Engineer: How does a binder grip a patch where an aromatic ring and a proline sit among polar side chains and backbone groups that need hydrogen-bond partners? That is the problem at this site on a bacterial uracil-DNA glycosylase.

The target sequence is: MQIITDWNEELANEFKQPYFQQLIQAVQHAYEKETVFPAKQDLFRAFNETPFNQTKVVIIGQDPYHGVNQANGLSFSVAKGQTIPPSLRNIFKELSDDMQISEPKHGDLTGWANQGVLLLNSVLTVRDGEAFSHQNLGWEQFTDHVIEKISKQKENVVFILWGKHALKKGQTINPFKHLVIHSAHPSPLSAYRGFFGSKPFSKTNQYLIEKGKNPIDWRIS

The starting nanobody, numbered sequentially along its chain, is: DVQLVESGGGLVQPGGSLRLSCAASGFTFSDYTMGWFRQAPGKEREFIGAIRSTNGIKFYAVSVKGRFTISRDNSKNTLYLQMNSLRPEDTAVYYCAALRILPGSGDQELYWGQGTLVTVSS

Backbone model:
Amino acid sequence: MQIITDWNEELANEFKQPYFQQLIQAVQHAYEKETVFPAKQDLFRAFNETPFNQTKVVIIGQDPYHGVNQANGLSFSVAKGQTIPPSLRNIFKELSDDMQISEPKHGDLTGWANQGVLLLNSVLTVRDGEAFSHQNLGWEQFTDHVIEKISKQKENVVFILWGKHALKKGQTINPFKHLVIHSAHPSPLSAYRGFFGSKPFSKTNQYLIEKGKNPIDWRIS
Amino acid sequence: DVQLVESGGGLVQPGGSLRLSCAASGFTFSDYTMGWFRQAPGKEREFIGAIRSTNGIKFYAVSVKGRFTISRDNSKNTLYLQMNSLRPEDTAVYYCAALRILPGSGDQELYWGQGTLVTVSS
Repeated sequence: MQIITDWNEELANEFKQPYFQQLIQAVQHAYEKETVFPAKQDLFRAFNETPFNQTKVVIIGQDPYHGVNQANGLSFSVAKGQTIPPSLRNIFKELSDDMQISEPKHGDLTGWANQGVLLLNSVLTVRDGEAFSHQNLGWEQFTDHVIEKISKQKENVVFILWGKHALKKGQTINPFKHLVIHSAHPSPLSAYRGFFGSKPFSKTNQYLIEKGKNPIDWRIS
Repeated sequence: DVQLVESGGGLVQPGGSLRLSCAASGFTFSDYTMGWFRQAPGKEREFIGAIRSTNGIKFYAVSVKGRFTISRDNSKNTLYLQMNSLRPEDTAVYYCAALRILPGSGDQELYWGQGTLVTVSS
């Protein structure tokens, strides 16, 4: 349960807050007494795969997958060999249409994270089989601070906000400093109501190029 | 026709204060995040501050935090910038901006005013 990148320094004051100390105690207790996802070593994986200084895109998820072997510490991502979940399958359909590439064969998004895509869930833990079971532990306060930190301290970052929950979480993002891309959520319940055709991947790369940054290679290999 | 018309610029001594206004018309003011930018001669346009409509969340550039206060009056379709403790480096043309993300398409809709000159000189 350790952050090993420059996020450790950027979040140092937040780690000192009483709410965060209570949050970590509750999470440690949950790992000891219950089955909790992602695996403990993957809890802060988004921060470890995507350093603060390399972050140029943020994709916000809700909470981890609550099934065995699904969650890998990155929003929407699953390990190679796991069934691609419905929302991620719709993300890959849009990726294929938007970027004119073959649909990915696996759901491990580590390659995106290593290129500066912060794949951040709003809530970082979940109890086995119980969606949103840890939503009230204080994770959303922590991840609100992370988003606010990026908005205040970086420039020209792309925030991809799928659905109403992500839009509300993005209220502290300065829309004059950053690109905000908002659409319906990729869930099968909402994807046909504005996620498909939203072209978030090409819009992201156009913006990055315009700002003198390397585009993301969105292919999954 | 969308119009953003800035006013209140002028000459002021260092340490002084000015209040800028931006009168907006041609759109539903309460749908837009409003912002101030400035541009000094030979420099790129610099973000100064912004204010959301619905919850009043404010953003400030580090260079002006604590000295400038942004506000809006949705009943008058007007954006304000109170500038205190002015310095010579605050000399610039100040621009009003209006931004929203269009429902459905997700595209950004951005409008600019023509600017008002602020000169801080002794």

Analyst: All structures and binding effects here are predictions from modelled interfaces, not measurements. The binder surrounds target F176 with T33, F37, F47, A50, A97 and L99. Its CDR2 meets the target loop from Q171 to P175, while CDR3 reaches target V180 and K203.

Engineer: What does T33V do in the binder's CDR1?

Analyst: It is computed to be favorable, and this mutant becomes the running best. Like threonine, valine rests against target P175 and F176, and binder Q108 gains a contact with target L179. Replacing a hydroxyl with a methyl keeps the branched shape and probably suits the nonpolar rings better.

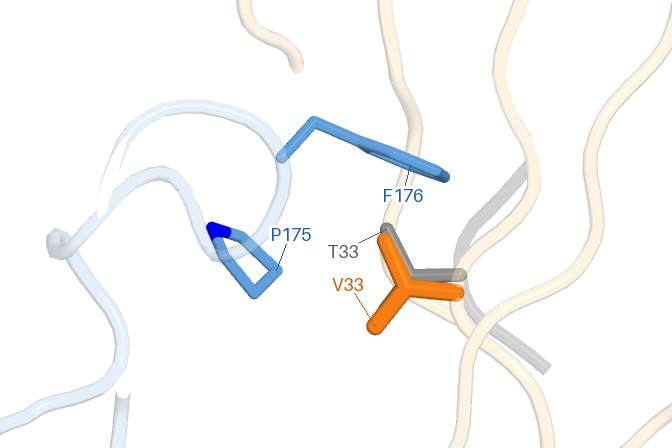
T33V is shown beside target P175 and F176, with the old side chain gray, the new one orange and target residues blue. These views use one predicted model apiece and draw its polar contacts as dashes; only those that persist from model to model count as bonds in the text.

Engineer: And R100K, in CDR3?

Analyst: It is computed to be about neutral, so R100 stays. Neither side chain holds a steady contact with the target. Binder Q108 loses its contact with target L179, apparently at little cost.

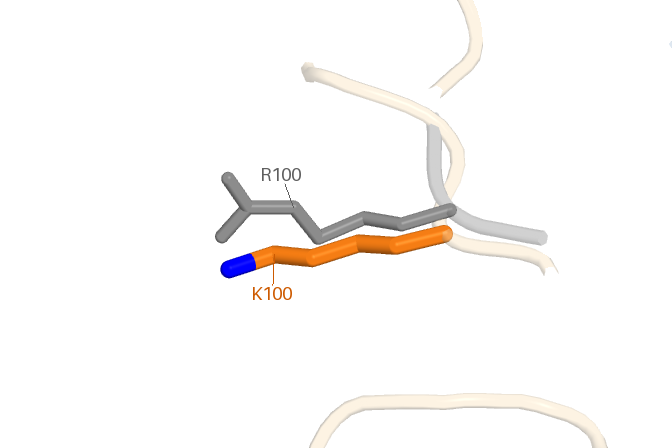
R100K is shown with no target residue near enough to draw.

Engineer: How does the CDR3 substitution L110W fare?

Analyst: It is expected to hurt and is dropped. Leucine only grazes target F176, whereas tryptophan lies against it. The added contact does not explain the result, though a bulky ring may be awkward beside an already surrounded phenylalanine.

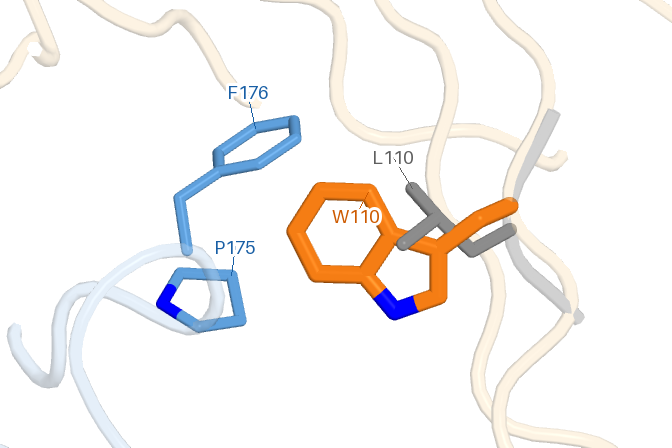
L110W is shown with target P175 and F176.

Engineer: What about L99M, also in CDR3?

Analyst: This mutant is computed to be unfavorable, so leucine remains. Both residues touch target P175 and F176. With the partners unchanged, the difference may lie in shape, with branched leucine fitting better than a longer, more flexible chain.

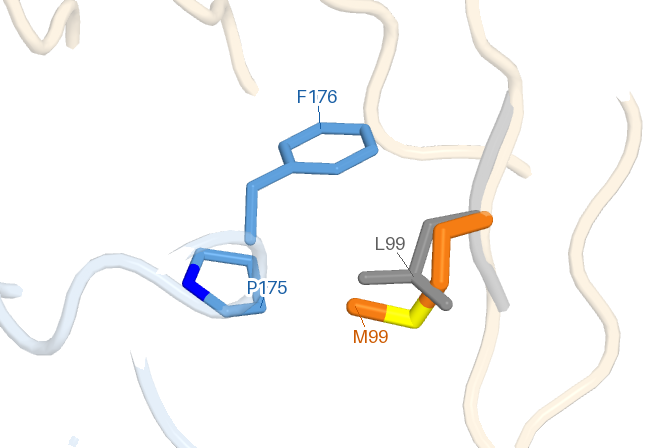
L99M is shown with target P175 and F176.

Engineer: And L99Y at the same position?

Analyst: That is expected to hurt badly and is not kept. Tyrosine still meets target P175 and F176, but the backbone of binder S105 loses a hydrogen bond to target K203, and binder Q108 leaves target L179. Leucine's compact shape again seems to matter, as the larger ring may displace the rest of CDR3.

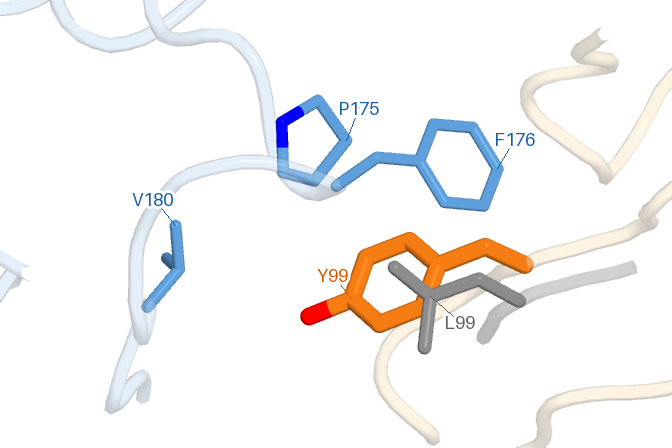
L99Y is shown with target P175, F176 and V180.

Engineer: What happens with A50W in CDR2?

Analyst: It is computed to be strongly unfavorable, and alanine stays. Its methyl group sits directly against target F176. The mutant cannot be placed reliably on the target, so its contacts are unknown, but tryptophan plausibly fills the space that F176 needs.

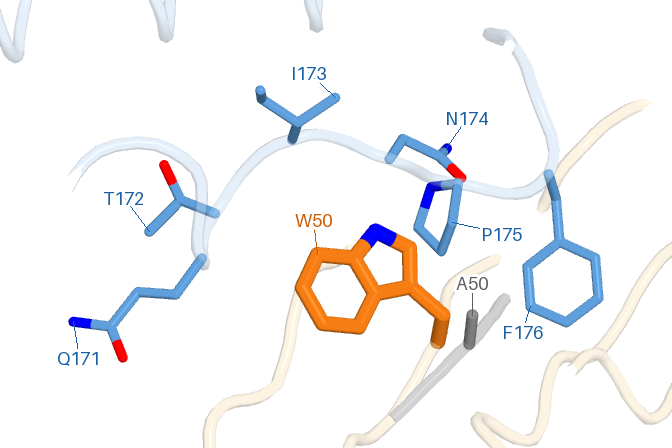
A50W is shown with the target loop from Q171 to F176.

Engineer: How about N55G, in the same loop?

Analyst: Little change is expected, and the running best stands. Asparagine hydrogen-bonds to target Q171, while glycine makes no lasting contact. That bond may be worth little because water can satisfy the same groups.

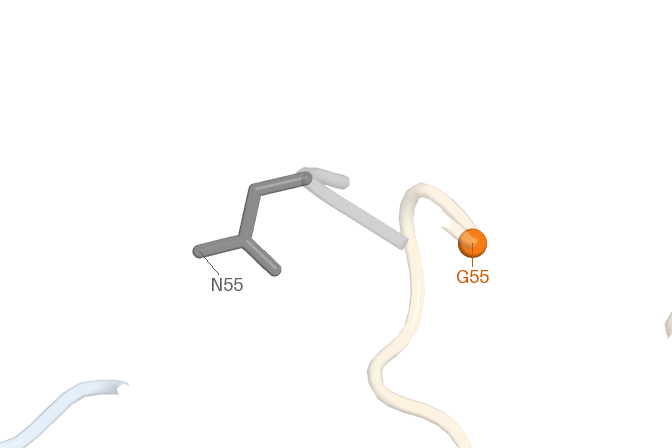
N55G is shown with the old binder overlaid on the new pose and no target residue close enough to draw.

Engineer: Back in CDR3, what does L110K do?

Analyst: This substitution is expected to help, and it joins T33V in the running best. Leucine's glancing touch on target F176 gives way to no steady contact, so the contacts do not explain the gain. Given the tryptophan result, this position may prefer a flexible, water-facing side chain to a hydrophobic one.

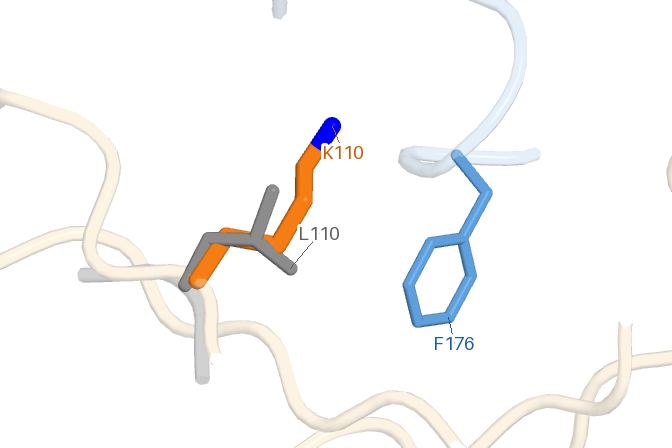
L110K is shown with target F176.

Engineer: And nearby Q108N?

Analyst: It is computed to be favorable and is carried forward too. Glutamine leans on target L179, whereas asparagine hydrogen-bonds to the backbone of target V180. Binder P103 now meets target H182, and the backbone of binder G104 bonds to that histidine's backbone and to target K203. The shorter amide seems to draw CDR3 into register with the target strand.

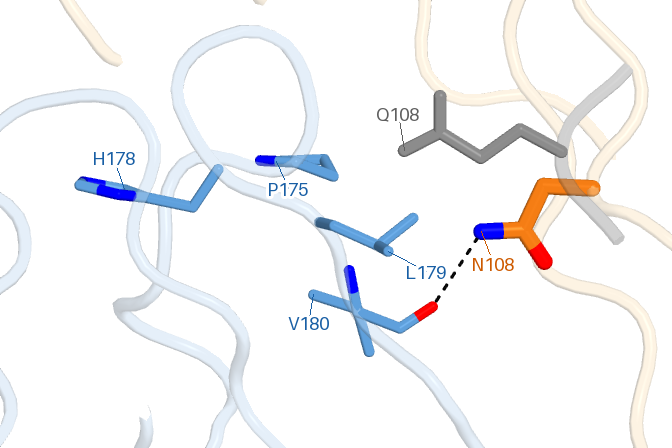
Q108N is shown with target P175, H178, L179 and V180.

Engineer: What comes of R52Y in CDR2?

Analyst: The mutant is computed to be unfavorable, so arginine is retained. R52 hydrogen-bonds to the target backbone at Q171 and I173. Tyrosine keeps the I173 bond and touches target Q171 and P175, but the Q171 bond goes, and binder F59 loses contact with P175. Arginine's spread of donors probably matches this backbone better than a hydroxyl does.

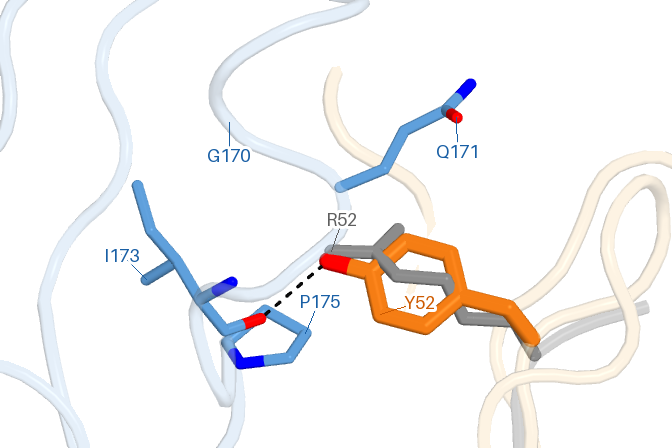
R52Y is shown with target G170, Q171, I173 and P175.

Engineer: How does G104E in CDR3 compare?

Analyst: It is expected to hurt, and glycine stays. Glycine's backbone bonds to target H182 and K203 disappear, and glutamate finds no stable partner. Binder P103, G106 and N108 also lose their holds on target H182, K203 and V180, respectively. The loop may need a backbone shape that glycine adopts most easily.

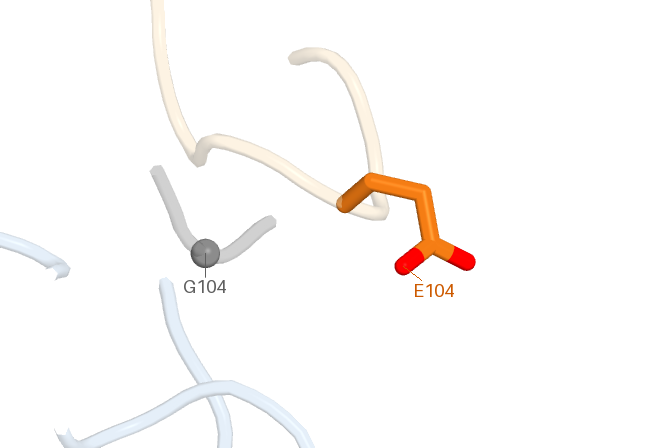
G104E is shown with the old binder overlaid on the new pose and no target residue within drawing range.

Engineer: What about G35V in CDR1?

Analyst: That is computed to be highly unfavorable and is discarded. Glycine just brushes target F176, and the valine mutant has no trustworthy pose. A side chain here may intrude on the pocket for that ring.

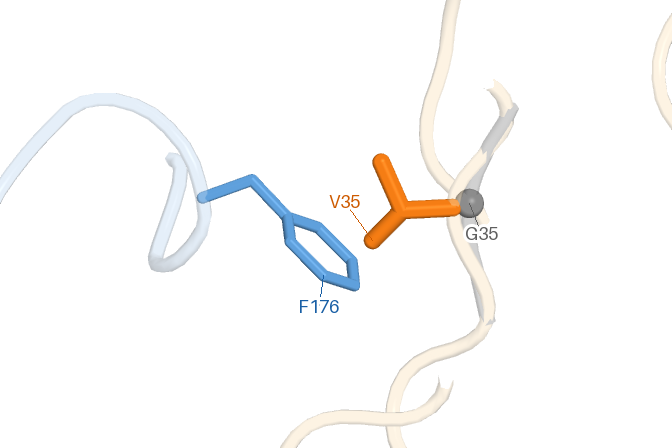
G35V is shown near target F176, with the mutant superimposed on the earlier design's pose.

Engineer: And N108E in CDR3?

Analyst: It is expected to hurt a great deal, so N108 remains. Glutamate gives up the bond to the backbone of target V180 and lies against target L179, as glutamine does. Binder I101 loses target V180, while binder P103 and G104 lose target H182. Both longer side chains seem to miss asparagine's geometry, and a charged carboxylate also cannot donate a hydrogen bond.

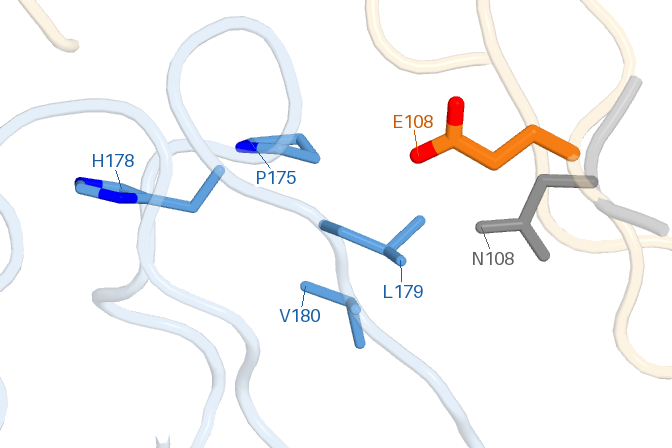
N108E is shown with target P175, H178, L179 and V180.

Engineer: What does G106Y do in that loop?

Analyst: This substitution is computed to be unfavorable and is left out. The glycine backbone hydrogen-bonds to target K203, whereas tyrosine scarcely reaches that lysine. A large side chain may alter the turn that presents the backbone.

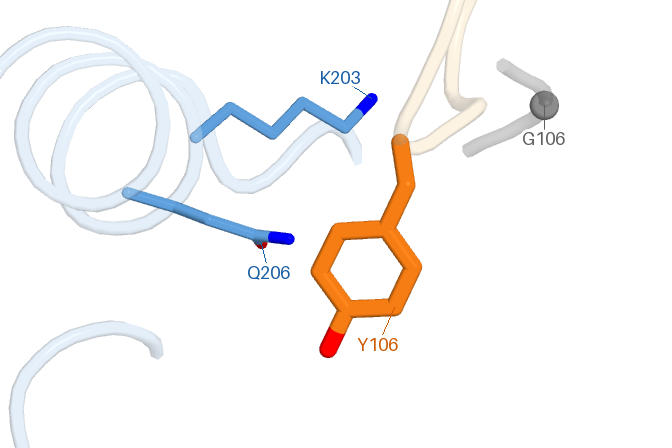
G106Y is shown with target K203 and Q206, with the old binder overlaid on the new pose.

Engineer: How does F59Y in CDR2 turn out?

Analyst: It is expected to hurt, leaving the running best unchanged. Tyrosine keeps phenylalanine's contacts from target T172 to P175 and adds hydrogen bonds to the target backbone at Q171 and I173. Binder I57 also gains target T172. These gains do not explain the outcome. Perhaps the hydroxyl is costly to remove from water, or competes with binder R52 for the same backbone.

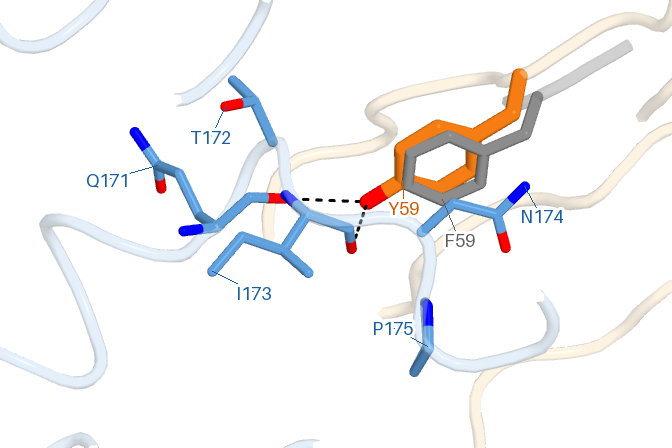
F59Y is shown with the target loop from Q171 to P175.

Engineer: And G35M in CDR1?

Analyst: It is computed to be very unfavorable, so glycine is kept. In place of glycine's light touch on target F176, there is no dependable pose to inspect. Valine and methionine differ in shape and flexibility, which suggests that their shared problem is volume.

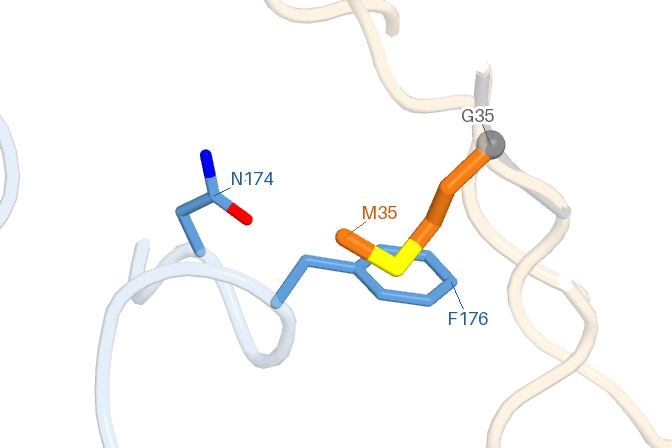
G35M is shown near target N174 and F176, with the mutant superimposed on the earlier design's pose.

Engineer: What about its neighbor, M34L?

Analyst: It is expected neither to help nor to hurt appreciably, and M34 stays. Both residues make only marginal contact with target F176, which may explain the tolerance. Binder F59 loses its contact with target P175 without an evident penalty.

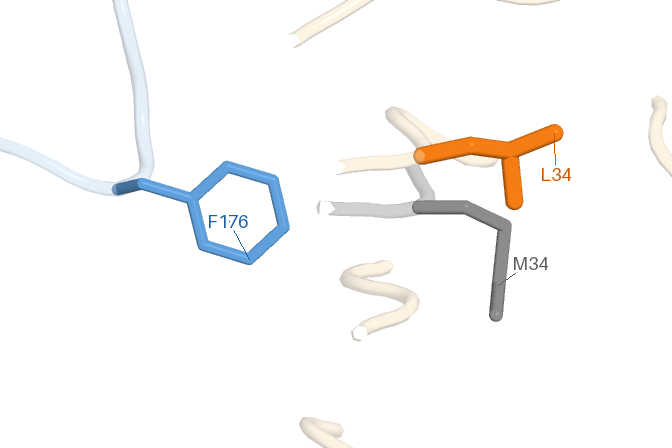
M34L is shown with target F176.

Engineer: Which design is best overall?

Analyst: The one carrying T33V, Q108N and L110K. It is computed to be far more favorable than the start, and its interface is predicted with confidence.

Its sequence is: DVQLVESGGGLVQPGGSLRLSCAASGFTFSDYVMGWFRQAPGKEREFIGAIRSTNGIKFYAVSVKGRFTISRDNSKNTLYLQMNSLRPEDTAVYYCAALRILPGSGDNEKYWGQGTLVTVSS

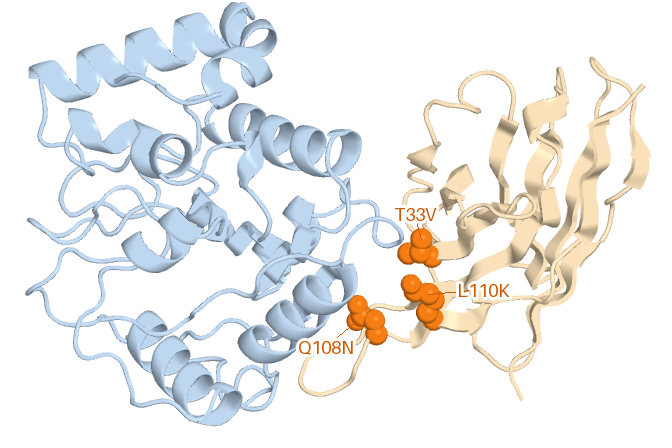
The final complex is shown with the target pale blue, the binder pale orange and the side chains that differ from the start as orange spheres.

Engineer: So what does this target want from a binder?

Analyst: The predictions favor a fitted nonpolar pocket around target P175 and F176, lined by binder V33, F37, F47, A50, A97 and L99. Compact, branched side chains suit positions 33 and 99, while 35 and 50 do best staying small. Along the target loop from Q171 to P175, they favor binder R52 as the hydrogen-bond donor and F59 as a ring without a hydroxyl.

In CDR3, they favor a short amide at 108 to meet the backbone of target V180, and glycines at 104 and 106 so that the loop's backbone can reach target H182 and K203. Binder position 110 does better with lysine than with either hydrophobic residue. The things to avoid are bulk in or beside the pocket, glutamate at 108, and large replacements for those glycines. Extra contacts alone do not guarantee better predicted binding.